The target was cytidylate kinase from Methanobrevibacter smithii.

Target sequence: MIITVGGLAGTGTTTTAELLSEKLGIPFVSSGSIFRAMAEEKGMSVLEFSEFAESNDNIDKEIDKRQAELAKSSENLILEGRLSAYFVEADLKLWLMAPLDVRAQRISQRESKSVDVAKEEIKIREESEALRYLDIHNIDISNLDIYDLMINTDSFDPESITKIILTTLKVI

Starting minibinder sequence: MITKEEFLEKYSYYNRKMKEIEKADPYLLSPEAGREYAKYAYKMLDLIVEYGKTQKEEAKLNQ

Modelled complex:
């Protein structure tokens, strides 16, 4: 059972992946964890490796390759990452969404900044990331056709989101 | 060949250590905190791959 969990910042992808992992008794891995493991392989801190990666587009492609390899070598795995669904053969591909105002509020609380500042930063960051996804991977992140189930995480609490996903696994 | 219980115990330990480091240094600004986090992340990923091989081998034997 291979599941991907994707979504923009502030949609609750990590929380959902953790709860789903707990309920199914299978591991989850984030793209960030793969990045940090690569830092260890290079003998670098995460900060040192982040600076290295800024000048090396090949690091992004290597993360995608490692996700695909990890999924192929695993019987059961949840992969959490914005682009995971594009590079991973999976039984269920999830996309989590929430209104910009809700995402901004969640990020504002997490990063201790005003909602207006968080909202503006999200817009700028997501526009820049969307261009990068097109440039490096030829991926239009706004096209959701690849996903099997899309959930608005403002409409349901985390336990309810998990129940919806578990029910979906029973019928597919 | 590790058991599901041995796997979950080690997986939970590595995940907890990573969360503790993030709680103490949320942006991983300390070079030492960053290296410790990356070390546990690597151990966790290696554990998942090793357990995945065990599960695939068990599936073959049970056919």
């Amino acid at each position: 059972m291979i599941i991907t969990v994707g979504g923009l910042a502030g949609t609750g992808t990590t929380t959902t992946a953790e709860l789903l992992s707990e309920k199914l008794g299978i591991p989850f891995v984030s793209s960030g964890s793969i990045f940090r493991a690569m830092a260890e392989e290079k003998g670098m801190s995460v900060l040192e490796f982040s600076e290295f990666a800024e000048s090396n587009d090949n690091i992004d492609k290597e993360i995608d390759k490692r996700q695909a390899e990890l999924a192929k070598s695993s019987e059961n795995l949840i992969l959490e990452g914005r682009l995971s669904a594009y590079f991973v053969e999976a039984d269920l591909k999830l996309w989590l969404m929430a209104p910009l105002d809700v995402r901004a509020q969640r990020i504002s609380q997490r990063e201790s900044k005003s909602v207006d500042v968080a909202k503006e930063e999200i817009k700028i960051r997501e526009e820049s990331e969307a261009l990068r996804y097109l440039d490096i991977h030829n991926i239009d992140i706004s096209n959701l056709d690849i996903y099997d189930l899309m959930i608005n995480t403002d409409s349901f609490d985390p336990e309810s989101i998990t129940k919806i996903i578990l029910t979906t696994l029973k019928v597919i | 060949m590790i058991t599901k219980e041995e796997f979950l115990e080690k997986y939970s330990y590595y995940n907890r250590k990573m969360k503790e480091i993030e709680k103490a240094d949320p942006y991983l600004l300390s070079p030492e905190a960053g290296r410790e986090y990356a070390k546990y992340a690597y151990k966790m990923l290696d554990l998942i791959v090793e357990y995945g091989k065990t599960q695939k081998e068990e599936a073959k034997l049970n056919q």

No experiment stands behind these structures or binding outcomes; all are computed predictions.

The first candidate combined I48W and K53N in the binder's second helix. The starting design had no reliable placement on the target, so neither old residue had contacts we could name. Taken together, the mutations appeared to disfavor predicted binding. The placement stayed uncertain, leaving no way to tell whether the added bulk or the lost charge mattered.

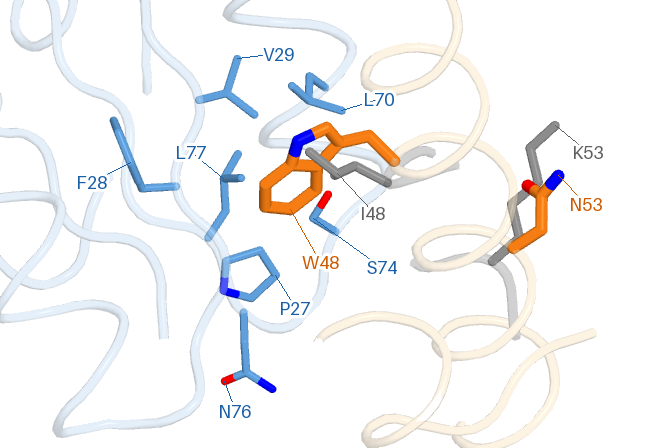
I48W and K53N near target P27, V29 and L70, with old side chains gray, new ones orange and target residues blue. In every panel, a dashed line is a polar contact in that particular model; a bond that most other predictions lack is treated as absent in the text.

Next came K56R, which exchanged one positive side chain for another in helix 2, again with no known partner. It would seem that K56R left predicted affinity where it was. Arginine brought no clearer picture of the complex, and the starting design remained the current lead.

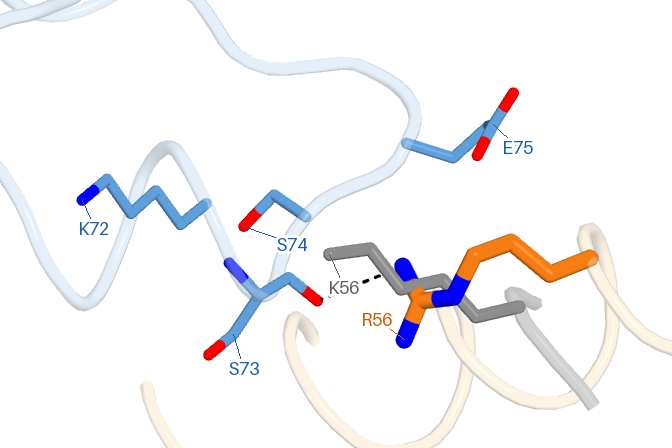
K56R with target K72, S73, S74 and E75.

The third candidate removed a hydroxyl in helix 1 with Y11F and added a negative charge in helix 2 with G52E. Neither original residue had dependable contacts. This variant was expected to bind less tightly than the current lead. Its docking was unresolved too, so the structure offered no explanation.

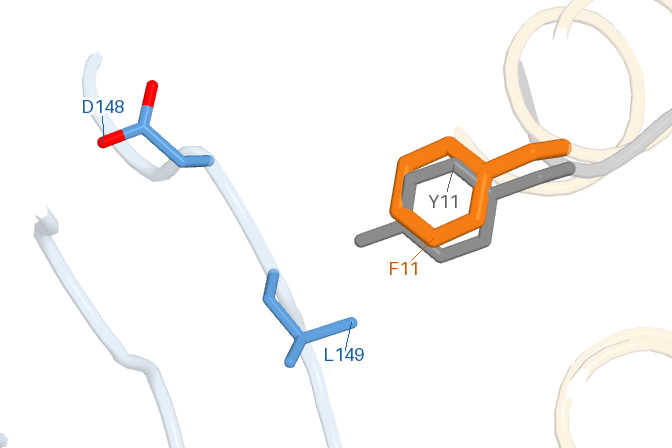
Y11F near target D148 and L149, with the old binder laid onto the new pose.

L28V shortened a side chain in the binder's loop, while R35L traded charge for hydrophobicity in helix 2, both at positions without established partners. The prediction placed the pair slightly below the current lead. No trustworthy interface emerged, and both mutations were dropped.

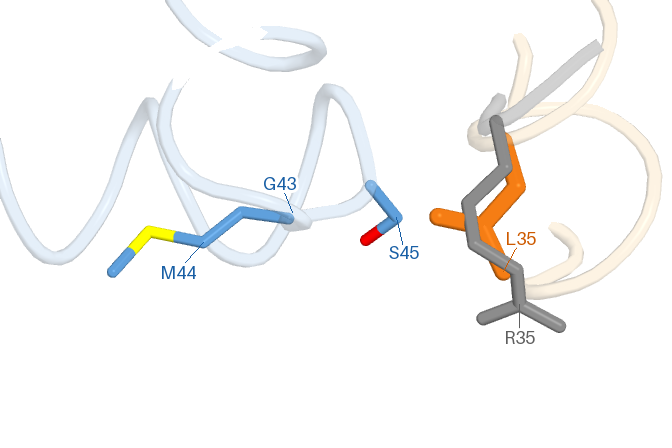
R35L with target G43, M44 and S45.

Q55Y put an aromatic ring toward the end of helix 2, where the glutamine's contacts were unknown. This variant's modelled binding was on par with that of the current lead. The tyrosine could not be assigned a partner either, and it was not kept.

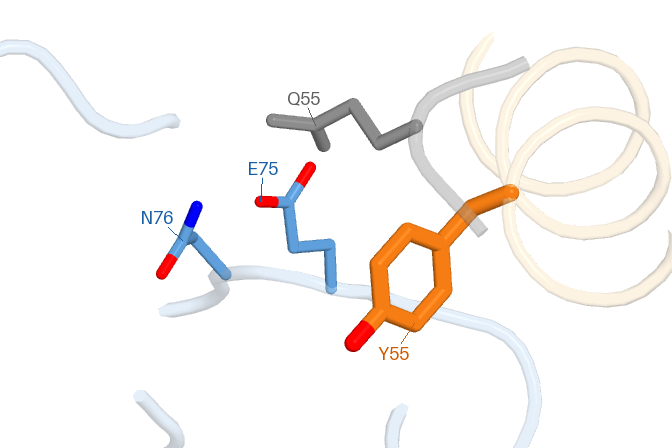
Q55Y with target E75 and N76.

In helix 1, L8H replaced a leucine of uncertain role with a more polar ring. Taken on its own, L8H appeared neutral for predicted binding. The binder still had no settled position, and the starting sequence stayed in place.

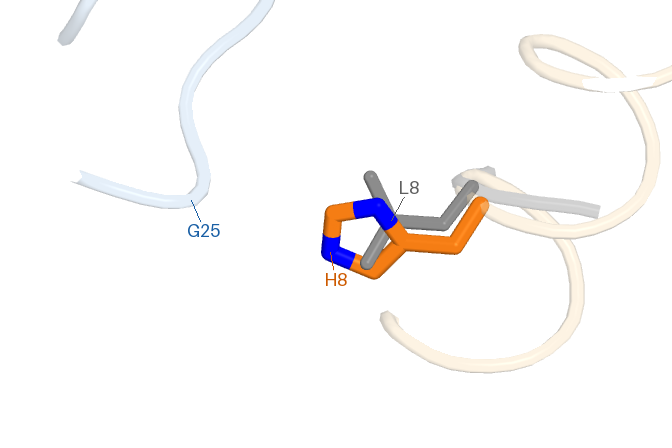
L8H with target G25.

The next candidate, Y11Q, exchanged a helix 1 tyrosine with no assignable contacts for a flexible amide. It would seem that Y11Q left predicted affinity slightly higher, and it became the current lead. The binder now had a credible placement, in which its Q11 hydrogen-bonded to target S21 and the backbone of target F28. An amide can both donate and accept hydrogen bonds, which plausibly suited this polar spot, although tyrosine can form such bonds too.

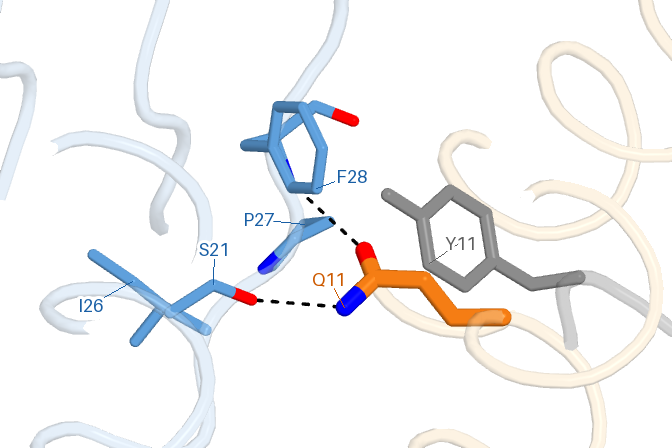
Y11Q with target S21, I26, P27 and F28.

I48V and Y51T both shrank side chains on helix 2. Binder I48 had rested against target P27 and V29, and binder Y51 against the same proline. The variant was expected to bind about as well as the current lead, and it was not adopted. Its placement became uncertain, however, perhaps because the smaller side chains covered less of the proline ring.

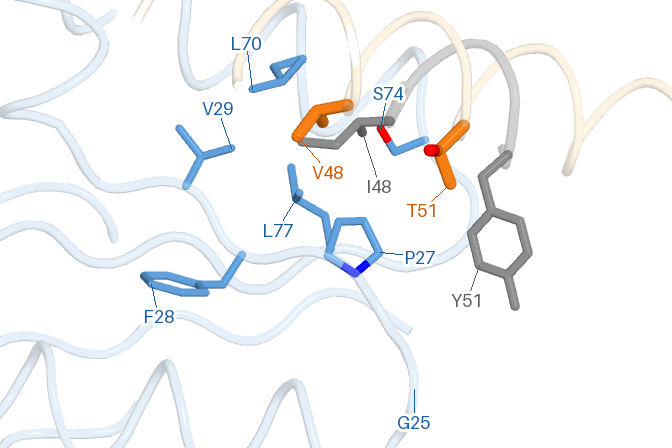
I48V and Y51T near target G25, P27 and V29.

Then came L8Q in helix 1 with A38H in helix 2. The leucine had lain against target G25, and the alanine against target E40. The prediction put this pair below the current lead. No reliable complex remained to inspect. Histidine may have crowded a close approach that alanine allowed, but this candidate could not separate the two mutations.

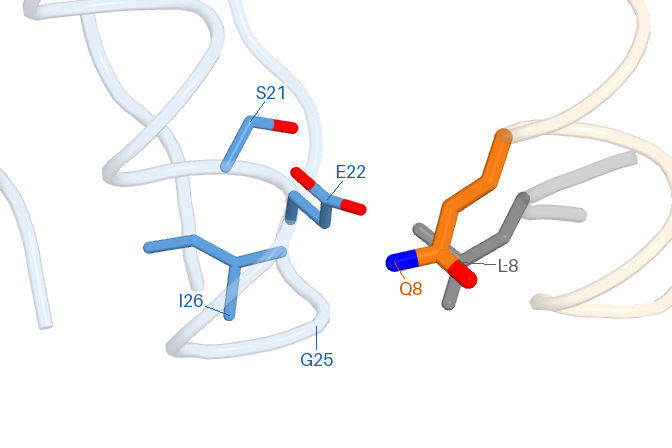
L8Q with target S21, E22, G25 and I26.

Y51F removed only the hydroxyl from the helix 2 tyrosine that leaned on target P27. Its computed binding was on par with that of the current lead. Although the ring was preserved, the docking again became doubtful, so the hydroxyl's role stayed unclear. Tyrosine was retained.

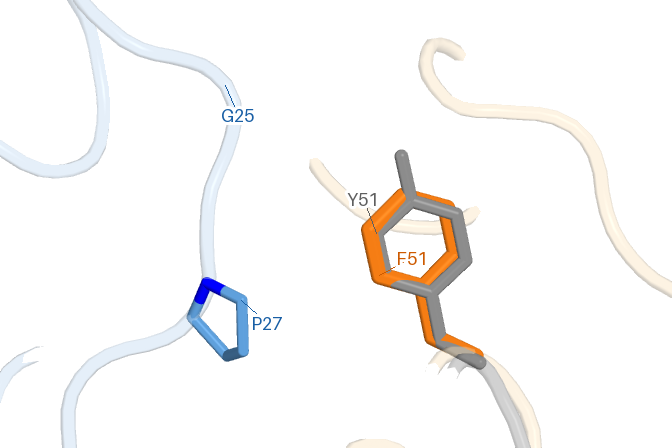
Y51F with target G25 and P27.

The next candidate joined K4E in helix 1 to A41F in helix 2. The lysine had touched target G25, while the alanine only grazed target S33 and A37. Taken together, the mutations appeared to favor predicted binding by a large margin, and both entered the current lead.

Binder E4 still touched target G25, but binder F41 now nestled against target V29, S33, I34 and A37. Binder Y37 also gained a hydrogen bond to target S33, while binder Y42 and I48 lost their packing against target E41 and V29, respectively. The likeliest reading was that the phenyl ring filled a largely nonpolar space between a target strand and helix, though the charge reversal could also have contributed.

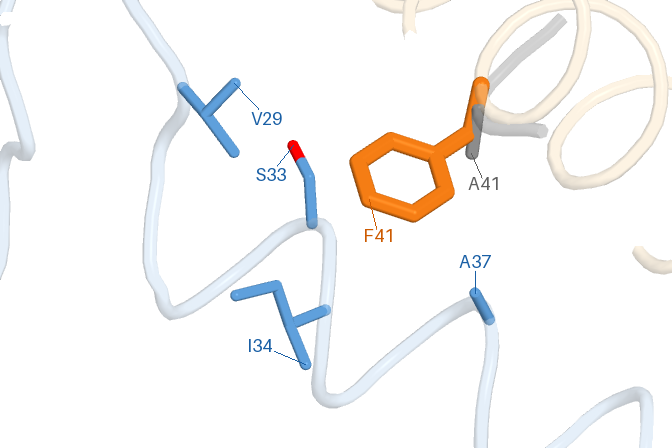
A41F with target V29, S33, I34 and A37.

K19D and L29E introduced two acidic residues. Binder K19, in helix 1, had formed a salt bridge with target E18, and binder L29, in the loop, had contacted target L47. It would seem that the pair left predicted affinity slightly higher, so both were carried forward.

The new contacts did not readily explain this. Binder D19 sat near the like charge of target E18, and binder E29 merely brushed target S45. Binder Y27 did gain packing against target V46, so a small adjustment of the loop may have offset the losses.

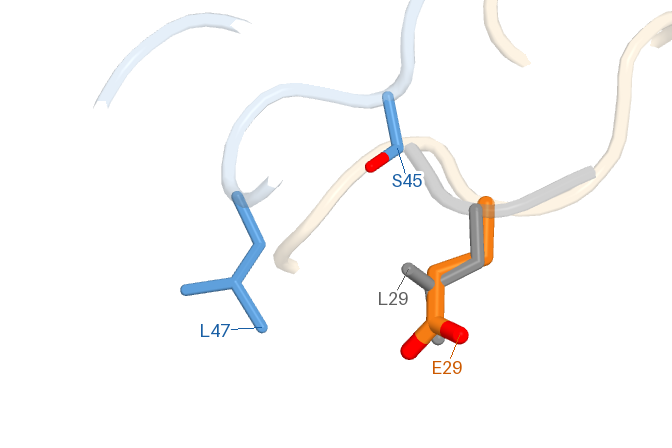
L29E with target S45 and L47.

L8Q was then paired with F41A. Binder L8 had contacted target G25, and the F41 ring had spanned target V29, S33, I34 and A37. This variant was expected to bind far less tightly than the current lead.

The glutamine made only glancing contact with target S21, E22 and G25, and the alanine scarcely reached target S33 and A37. Binder Y42 and I48 picked up some packing, but packing was lost at target F28, R36 and V46. Emptying the space under the ring was the probable cause, though it was not the only change.

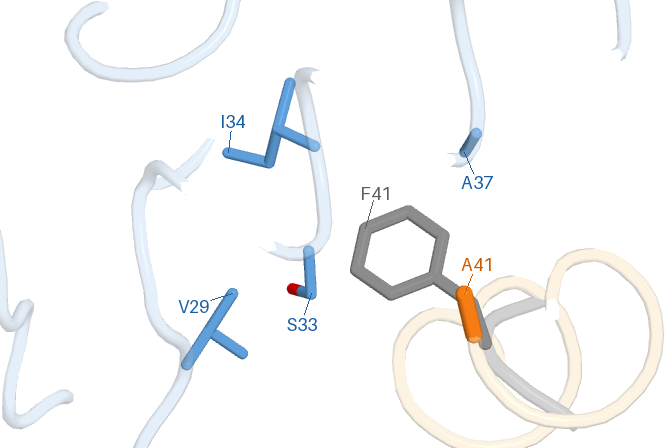
F41A with target V29, S33, I34 and A37.

Back in the loop, Y27E came with E29D. Binder Y27 had a backbone-to-backbone hydrogen bond with target V46 and lay across target V46 and L47, while binder E29 skimmed target S45. The prediction placed this candidate level with the current lead, which stayed unchanged.

Binder E27 lost the packing but kept the backbone bond, and D29 remained peripheral. Elsewhere, binder K56 gained a hydrogen bond to the backbone of target S73, and binder R35 lost its backbone bond to target E40. Position 27 seemed to depend little on its ring.

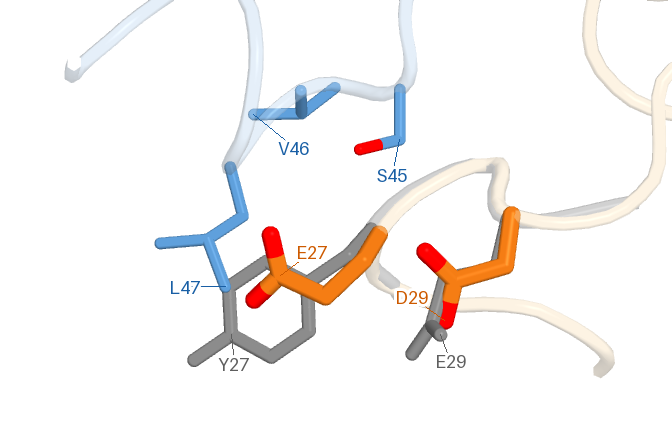
Y27E and E29D with target S45, V46 and L47.

Q11Y restored the original tyrosine in helix 1, alongside Y42L in helix 2. Binder Q11 had hydrogen-bonded to target S21 and the F28 backbone, and also rested on that phenylalanine. Binder Y42 had hydrogen-bonded to target E41. This variant's modelled binding was weaker than that of the current lead.

Binder Y11 kept the backbone bond and leaned on target P27, whereas L42 found no lasting partner. Helix 1 lost contacts with target G25, I26 and F28, as helix 2 gained others with target V29, S73 and L77. Leucine's side chain cannot hydrogen-bond to a carboxylate, which offered one possible reason for the decline.

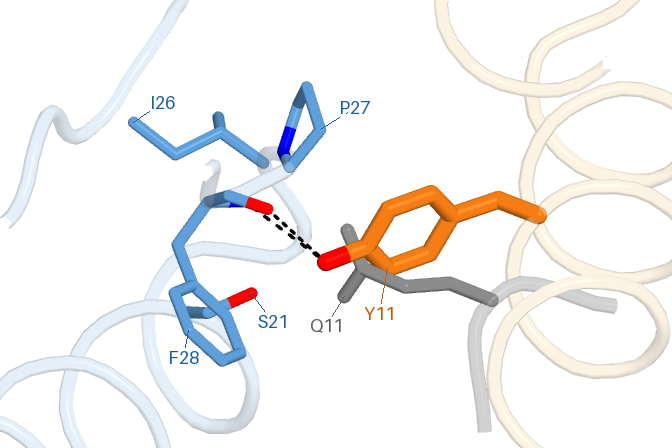
Q11Y, from the candidate also carrying Y42L, with target S21, I26, P27 and F28.

Y27V put a small branched residue in place of the loop tyrosine that covered target V46 and L47 and bonded to the V46 backbone. Taken on its own, Y27V appeared neutral for predicted binding and was not kept. As with glutamate, the packing vanished and the backbone hydrogen bond survived. That bond needs no particular side chain, which probably explained the tolerance.

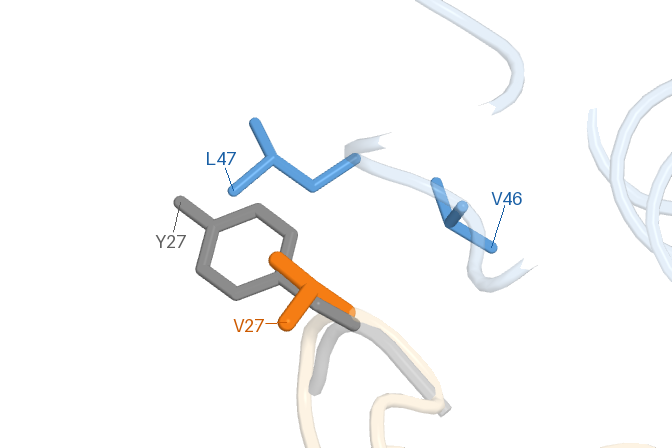
Y27V with target V46 and L47.

Q11Y was also tried alone, replacing the glutamine that engaged target S21 and F28. It would seem that this left predicted affinity where it was, so glutamine stayed. Tyrosine again bonded to the target's F28 backbone and touched its P27. Binder E4, F7 and L8 lost contacts with target G25 and I26, while binder Y42 and L45 gained packing, perhaps in compensation.

Glutamine's earlier slight advantage therefore did not show in this background. The comparison also pointed to Y42L as the costly part of the earlier pair, at least alongside Y11.

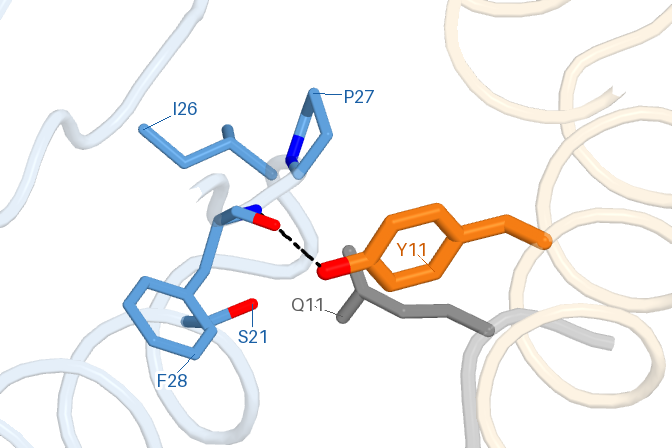
Q11Y alone, with target S21, I26, P27 and F28.

Another candidate combined L8Q in helix 1 with G34A in helix 2. The leucine had rested on target G25, and the glycine had hardly reached target E40. The variant was expected to bind about as well as the current lead, and it was not adopted.

Binder Q8 hydrogen-bonded to the backbone of target E22, and the new methyl group met target E40. Binder Q55 gained contact with target E75, but binder R35 lost its backbone bond to target E40, and binder Y51 its packing on target P27. Unless G34A masked a cost, glutamine was tolerable at position 8, suggesting that A38H and F41A drove the earlier declines.

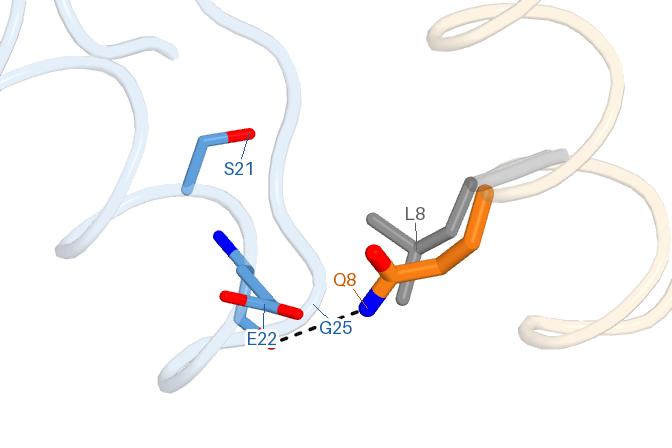
L8Q with target S21, E22 and G25.

The best design overall thus carried K4E, Y11Q, K19D, L29E and A41F. It was predicted to bind far better than the start, with a confidently modelled interface.

Final sequence: MITEEEFLEKQSYYNRKMDEIEKADPYLESPEAGREYAKYFYKMLDLIVEYGKTQKEEAKLNQ

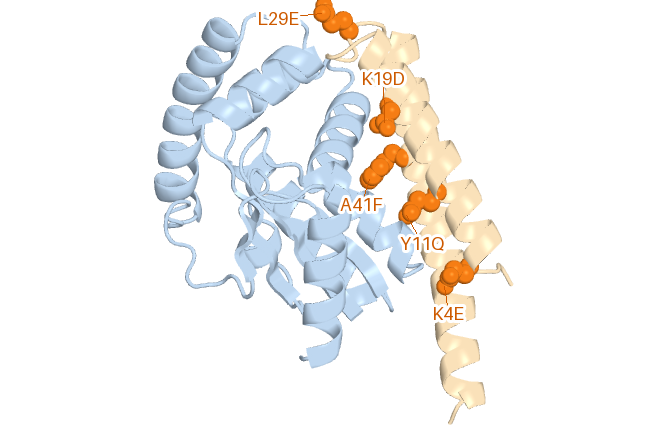
The whole final complex, with the target pale blue, the binder pale orange and the side chains that differ from the start as orange spheres.

So what did this target want? Above all, the predictions favored a large hydrophobic side chain, here phenylalanine, at binder position 41, against target V29, S33, I34 and A37, although that position never changed alone. They also favored hydrogen-bond donors: glutamine or tyrosine at 11 for the target's F28 backbone, and tyrosine at 42 for target E41.

Around that core, binder F7, I48 and Y51 covered target P27, binder L45 met target L70, binder Y37 bonded to target S33, and binder E22 formed a salt bridge with target R36. Most of these were never tested individually. The loop held target V46 through the backbone of binder residue 27, where tyrosine, valine and glutamate all served.

The changes to avoid, by these predictions, were shrinking binder residue 41 to alanine, putting leucine at 42 and, more tentatively, adding bulk at 38. Trimming the side chains over target P27 also deserved caution, since it left predicted binding level but made the placement uncertain.